# A minibinder against a Nocardia cupin

The target is a cupin domain-containing protein from Nocardia.

Target sequence: MTETTSTAAQARIFQAQHQDKPWGHESIFAVVDGKYVGKVLHVRSGHALSLQKHLQKEETIFVLSGKARVDYGRTETDLASEELGPDDVIHIPARAVHRVTAITDVVMVEASTADPGWREDIVRFDDRYGRKGRTEP

Starting minibinder: QRPLTREEEVDRLFLRALRAMRAIGGGDPEALRLYRRIIARLSADPYPSDAELDEIREIERALLARLAARQ

Predicted structure:
């Protein structure tokens, strides 16, 4: 994304940014630096996001379709689990440990904070795809 | 005073960087770059080594120096 000069306030029409992931992909439809990010996550059945936390990012995830399991807790060794289906919501404050596993193909919508460094703000405790200790997508 | 745990050391480094970045505000691309480096380095390892923390402290000092120069 290019940070270009804005001459006046006006609507912008564009395509969501596609981001491949080892578990599926994301469509990033909103990036307002300093305010918020909006994404749609497509997670393939049987795949999972890393067990992770964020230093400063706070996020809310809404399940649009499918079924997922969320593991969550204060530490990586003390996790509760819940199944989430359409219209279910989970709010994840900064520093909360979490992992989402797709039981079926699942589509989720994320609203999250966009403090500086939000793209790098991921601490991975465990990752099926070899990304532990990395902040890359 | 008791020695800080590694987690407490990480928290202190993060909070100091956050406060500095907030005080600088927008319009300083180098400050933003330094802050993003701090976030990335703190995120890369949940339990960073002493050497890793020292490297992060050097980046933080550079960020703090930019804040001080703006006063």
């Amino acid at each position: 994304m290019t940070e270009t000069t804005s001459t006046a306030a006006q609507a912008r029409i564009f395509q969501a940014q596609h981001q491949d992931k080892p578990w599926g992909h994301e469509s990033i439809f909103a990036v307002v630096d300093g305010k918020y990010v909006g994404k749609v996550l497509h997670v393939r059945s049987g795949h999972a996001l890393s067990l992770q936390k964020h230093l400063q990012k706070e996020e809310t995830i809404f399940v649009l379709s499918g079924k997922a399991r969320v593991d969550y807790g204060r530490t990586e060794t003390d996790l509760a689990s819940e199944e989430l289906g359409p219209d279910d919501v989970i709010h994840i404050p900064a520093r909360a440990v979490h992992r989402v596993t797709a039981i079926t193909d699942v589509v989720m919508v994320e609203a999250s904070t966009a403090d500086p460094g939000w793209r790098e703000d991921i601490v991975r405790f465990d990752d099926r795809y070899g990304r532990k200790g990395r902040t890359e997508p | 005073q008791r020695p800080l745990t590694r987690e407490e050391e990480v928290d202190r480094l993060f909070l100091r960087a956050l406060r500095a970045m907030r005080a600088i505000g927008g319009g300083d691309p180098e400050a933003l770059r330094l802050y993003r480096r701090i976030i990335a380095r703190l995120s890369a390892d949940p339990y960073p080594s002493d050497a890793e923390l020292d490297e992060i402290r050097e980046i933080e000092r550079a960020l703090l120096a930019r804040l001080a120069a703006r006063q």

Every structure and outcome here was computed, not measured, by comparing how predicted interfaces were rated.

## The second helix and its neighbours

We begin with Tyr35Phe + Ala40Asn + Pro46Met. The binder's Tyr35 hydrogen-bonded to the target's Gln56 and rested on its Pro116, while Ala40 lay against target Glu120, and Pro46 against target Val123 and Phe125. Predicted affinity fell sharply. The model could not place this variant reliably; losing a hydroxyl and a loop-stiffening proline may both have mattered.

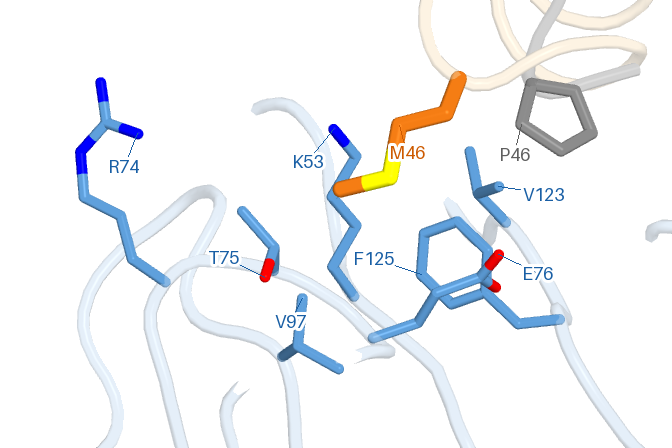
Pro46Met near the target's Val123 and Phe125, with the old side chain gray, the new one orange and target residues blue. Dashes in these pictures mark polar contacts in a single prediction; a bond that most other predictions lack is treated as absent in the text.

Asp11Tyr + Tyr35Lys + Ala44Arg revisited Tyr35, and also changed Asp11, salt-bridged to the target's Arg95, and Ala44, which grazed target Gly133 and Thr135. These swaps were predicted to impair binding severely. No dependable complex emerged, perhaps because an ion pair and an aromatic contact went together.

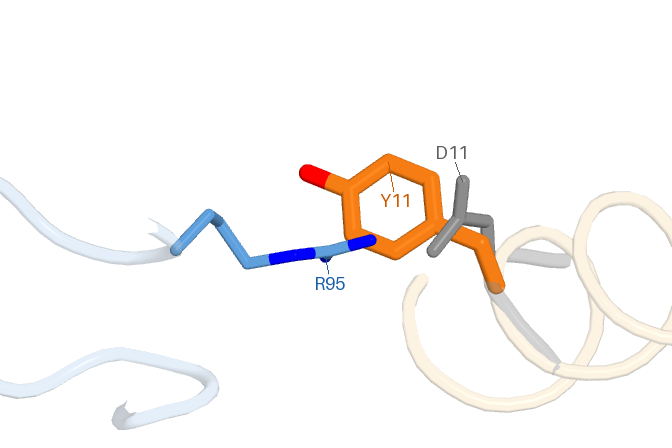
Asp11Tyr beside the target's Arg95, overlaid on the earlier design's pose.

Next came Arg36Trp + Ile39Leu + Ala40Val. All three original residues touched the target's Glu120, Arg36 through a salt bridge, and Ile39 also met target Asp121. Predicted affinity dropped steeply, leaving the docking uncertain. Extra greasy bulk may have suited this acidic stretch poorly.

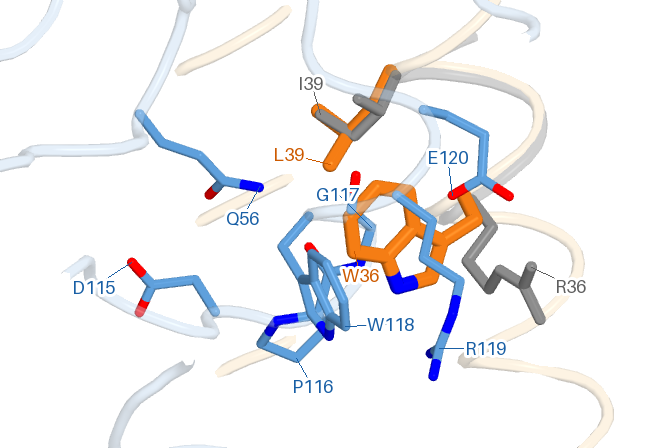
Arg36Trp and Ile39Leu near the target's Pro116 and Glu120, overlaid on the earlier pose.

Tyr35Leu + Arg36Tyr + Ser43Leu replaced the partners of target Gln56 and Glu120, plus a serine that brushed target Leu55, Glu120 through Val123, and Thr135. The result was a large fall in predicted affinity. With no trustworthy structure, we can only suspect that too many polar contacts vanished at once.

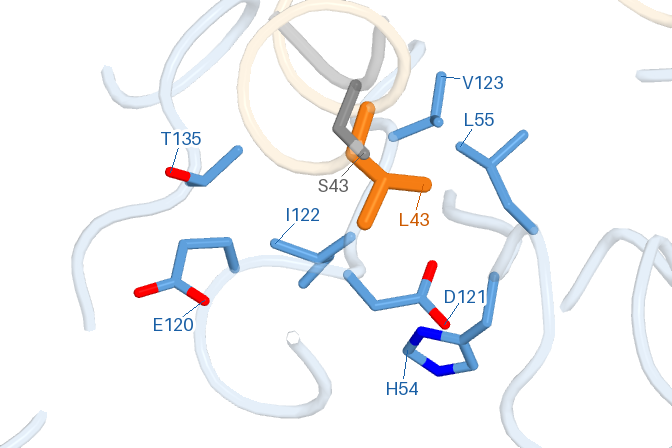
Ser43Leu near the target's Glu120 and Ile122, overlaid on the earlier pose.

Arg36Lys + Ala40Gln + Pro46Leu changed two residues facing target Glu120 and the proline on target Val123 and Phe125. Binding was predicted to be badly impaired, and the placement was unreliable. Lysine preserved the positive charge, so charge alone evidently could not hold this variant in place.

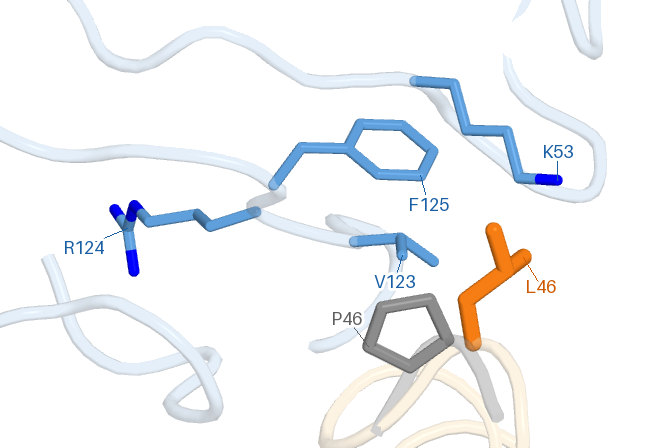
Pro46Leu by the target's Val123 and Phe125, overlaid on the earlier pose.

## Around the loop after the second helix

In Asp11Leu + Phe14Glu + Ser43Asp, the swaps removed the partner of target Arg95, a ring lying on target Leu55 and Gln56, and the lightly touching serine. Predicted affinity plunged. No clear binding mode remained, but the chemistry suggests why: one new carboxylate would face a leucine, and the other an already acidic patch.

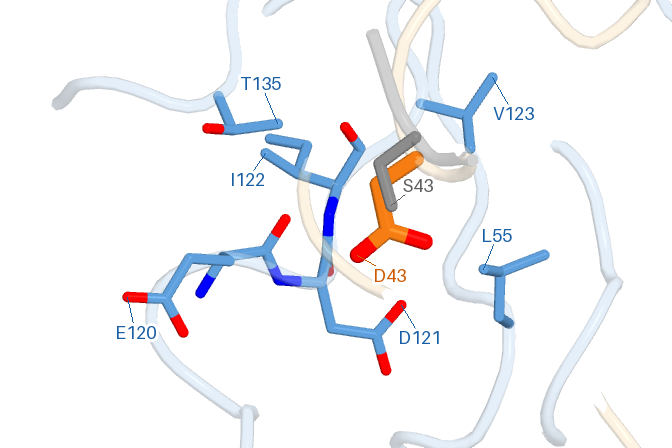
Ser43Asp near the target's Glu120 and Asp121, overlaid on the earlier pose.

Phe14Leu + Leu42Phe + Ser43Arg altered three neighbours of the target's Leu55, of which only Phe14 sat firmly against it. This combination was predicted to impair binding greatly. The model found no convincing arrangement, possibly because two enlarged side chains crowded the start of the binder's loop.

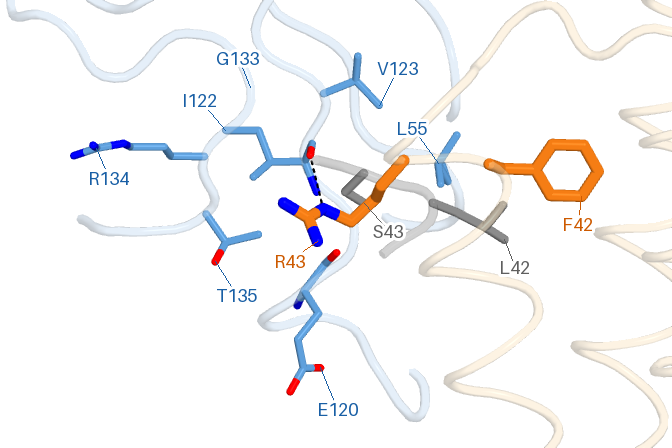
Ser43Arg and Leu42Phe near the target's Leu55 and Ile122.

Arg36Leu + Ala40Pro + Ser43Gly again changed three residues beside target Glu120, including its salt-bridge partner. Down went predicted affinity, by a wide margin, with no credible docking. Proline may have disrupted the helix, while glycine offered no hydroxyl and a floppier backbone.

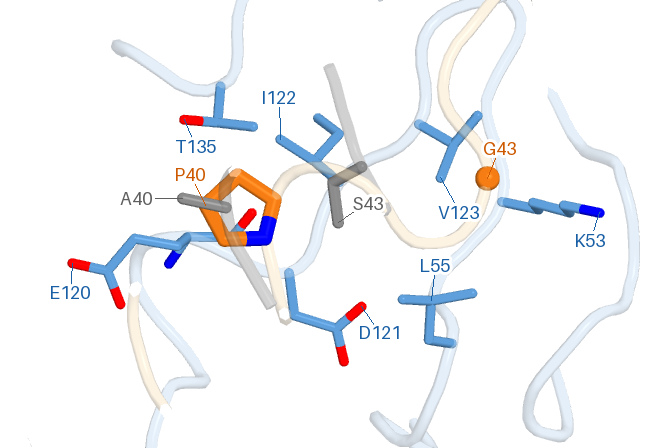
Ser43Gly and Ala40Pro near the target's Glu120 and Asp121, overlaid on the earlier pose.

Now consider Glu7Asn + Ile39Val + Ala44Gly. Glu7 had no lasting target contact, Ile39 leaned on target Glu120 and Asp121, and Ala44 skimmed target Gly133 and Thr135. Predicted affinity rose sharply, and this variant became the working design.

Asn7 hydrogen-bonded to target Lys53 and lay on target Phe125. Val39 only grazed target Leu55, Gln56 and Gly117, while Gly44 made backbone-to-backbone hydrogen bonds with target Ile122 and Arg124. Elsewhere, Asp11 moved its salt bridge from target Arg95 to Lys53, Leu15 met target Arg95, and Arg36 left target Glu120 for Pro116. Smaller side chains plausibly let the backbones approach, although no single swap can take the credit.

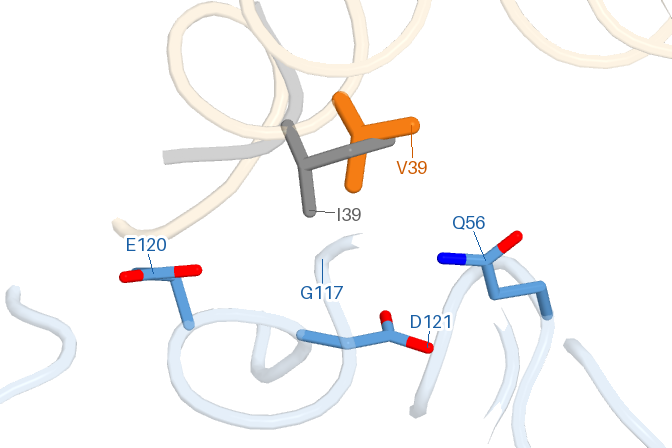
Ile39Val near the target's Gln56, Gly117, Glu120 and Asp121.

On that background came Leu42His + Ser43Leu + Tyr47Phe. Leu42 lightly touched target Leu55 and Val123, Ser43 hydrogen-bonded to the backbone of target Glu120, and Tyr47 to target Glu76. A severe impairment of binding was predicted. The complex became uncertain, perhaps because both hydrogen-bonding hydroxyls were gone.

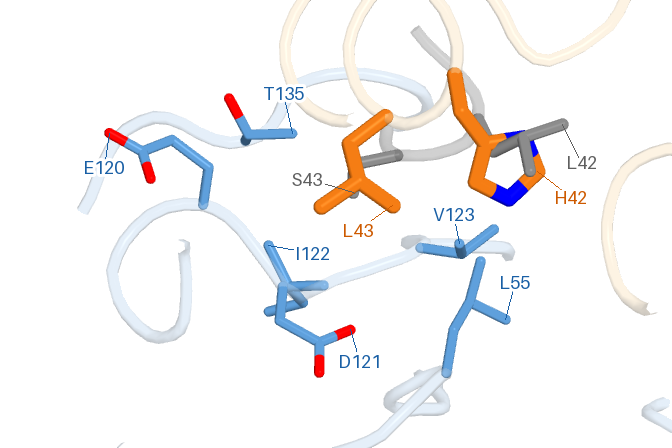
Ser43Leu and Leu42His near the target's Leu55 and Glu120.

## The first helix and its neighbours

Asp11Asn + Leu42Phe + Asp45Glu changed the salt-bridge partner of target Lys53, the leucine grazing target Leu55, and a residue whose backbone bonded to that of target Gly133. Predicted affinity fell a long way, and the model settled on no reliable placement. Asparagine mimics aspartate's shape without its charge, so the lost ion pair was one suspect.

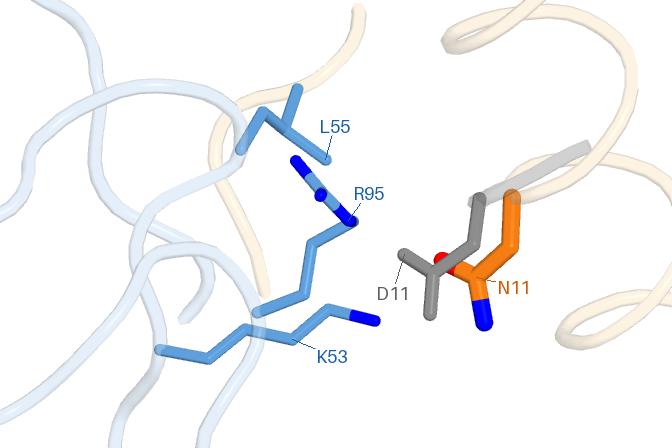
Asp11Asn near the target's Lys53 and Arg95, overlaid on the earlier pose.

Then came Phe14Ile + Leu18Tyr + Gly26Leu. Phe14 rested on target Leu55, Gln56 and Arg95, whereas Leu18 and Gly26 had no consistent partners. These swaps were predicted to improve binding, and the variant became the working design.

Ile14 kept only the contact with target Leu55. Tyr18 lay against target Gln56 and Asp115, hydrogen-bonding to the latter, and Leu26 just reached target Pro116. Meanwhile Met21, Leu42 and Tyr47 settled onto target Pro116, Leu55 and Phe125, respectively, and Pro46 lost touch with target Arg124. Tyrosine's reach and hydroxyl offered a plausible explanation, though it was never tested alone.

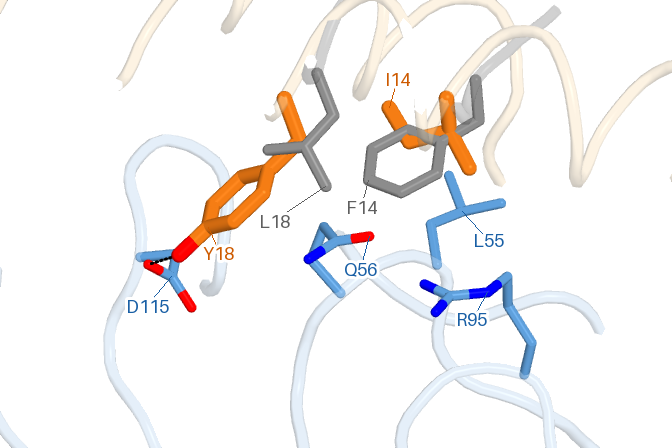
Phe14Ile and Leu18Tyr by the target's Leu55, Gln56, Arg95 and Asp115.

Asn7Glu + Leu15Glu + Tyr18Arg put charges where the binder met target Lys53 and Phe125, Arg95, and Gln56 and Asp115, respectively. Predicted affinity dropped heavily. Each new charge had an opposite one nearby, yet no dependable structure resulted, suggesting that fit mattered more than simple charge matching.

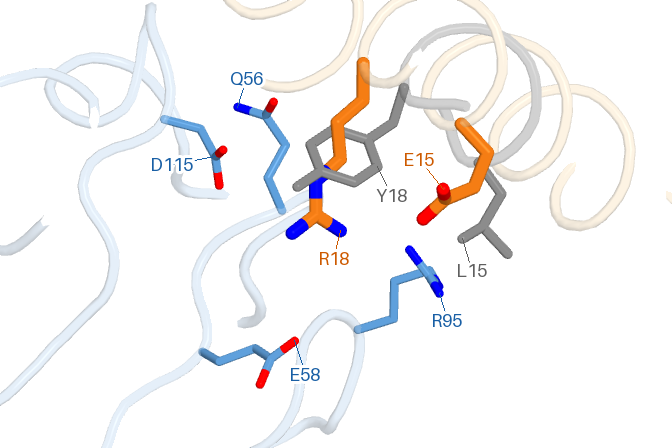
Tyr18Arg and Leu15Glu near the target's Asp115 and Arg95.

## Where the helices and loop meet the target

Asn7Ala + Val39Ile + Gly44Ala changed the partner of target Lys53, the valine now resting on target Gly117, and the glycine paired with the target's backbone. The variant was predicted to impair binding substantially.

Ala7 made no steady contact, Ile39 pressed on target Gln56 and Asp121, and Ala44 merely brushed target Gly133 and Thr135. Asp11 and Arg36 returned to their original salt bridges, and Leu26 settled on target Pro116, but Leu42 lost its hold on target Leu55, and Asp45 its bond to target Gly133. This resembled the starting interface, supporting the idea that small residues at 39 and 44 allowed backbone pairing, though Asn7 was lost too.

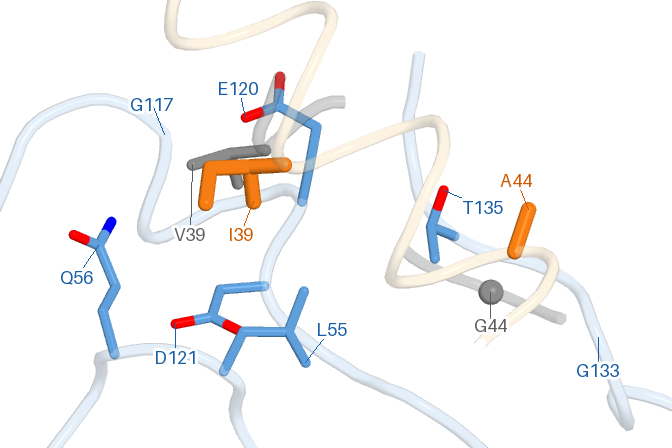
Val39Ile and Gly44Ala near the target's Gln56, Asp121, Gly133 and Thr135.

Ile14Tyr + Ala40Leu + Leu42Val replaced two residues seated on target Leu55 and an alanine skimming target Glu120. Here predicted affinity fell steeply, with no believable docking. Reshaping both partners of that target leucine may have spoiled their joint fit.

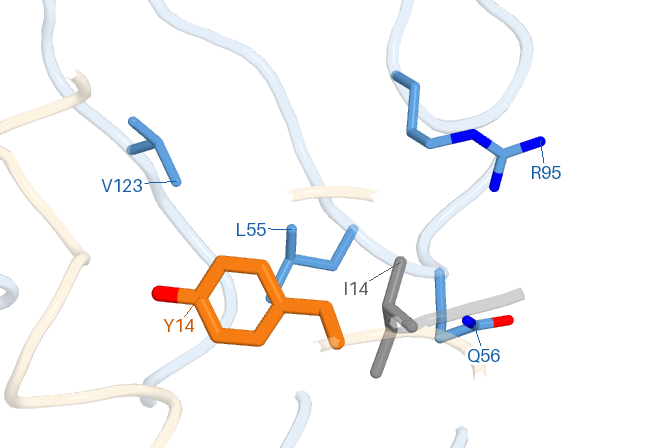
Ile14Tyr near the target's Leu55, Gln56 and Arg95.

Leu15Asn + Leu42Ile + Asp45Glu changed residues touching target Arg95, Leu55 and Gly133, respectively. The predicted loss of affinity was large, and the placement doubtful. Two swaps were conservative, and glutamate could in principle keep a backbone bond, so the contacts did not fully explain this result.

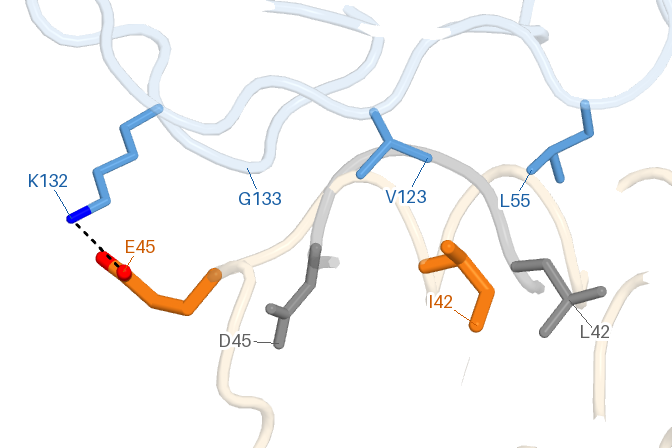
Leu42Ile and Asp45Glu near the target's Leu55 and Gly133.

## What the target wants

The best design carried Glu7Asn + Phe14Ile + Leu18Tyr + Gly26Leu + Ile39Val + Ala44Gly. Its interface was modelled with confidence, and its predicted affinity was far above that of the starting design.

Final sequence: QRPLTRNEEVDRLILRAYRAMRAIGLGDPEALRLYRRIVARLSGDPYPSDAELDEIREIERALLARLAARQ

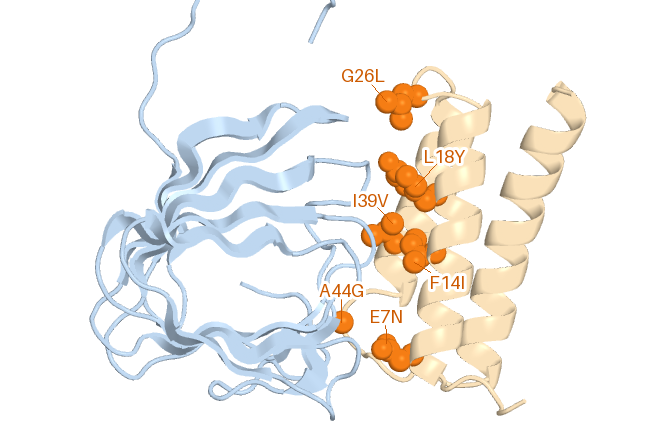
The final complex, with the target pale blue, the binder pale orange and changed side chains as orange spheres.

The predictions favor a binder loop that lies close against the target. That means glycine at 44 for backbone pairing with target Ile122 and Arg124, Asp45's backbone bonded to target Gly133, and a compact valine at 39. Hydroxyls at binder positions 43 and 47 serve the target's Glu120 backbone and Glu76, while Pro46 covers target Val123 and Phe125.

On the helices, they favor a neutral amide at 7 and a carboxylate at 11 for target Lys53, and a tyrosine at 18 for target Asp115. Ile14 and Leu42 provide hydrophobic cover for target Leu55, and Leu15 for target Arg95. Met21, Leu32, Tyr35 and Arg36 surround target Pro116.

They disfavor added bulk at binder positions 39, 40 and 44, replacing Leu42 or Ser43, and trading fitted contacts for charges. Because every variant combined several swaps, these preferences remain inferences about groups of changes.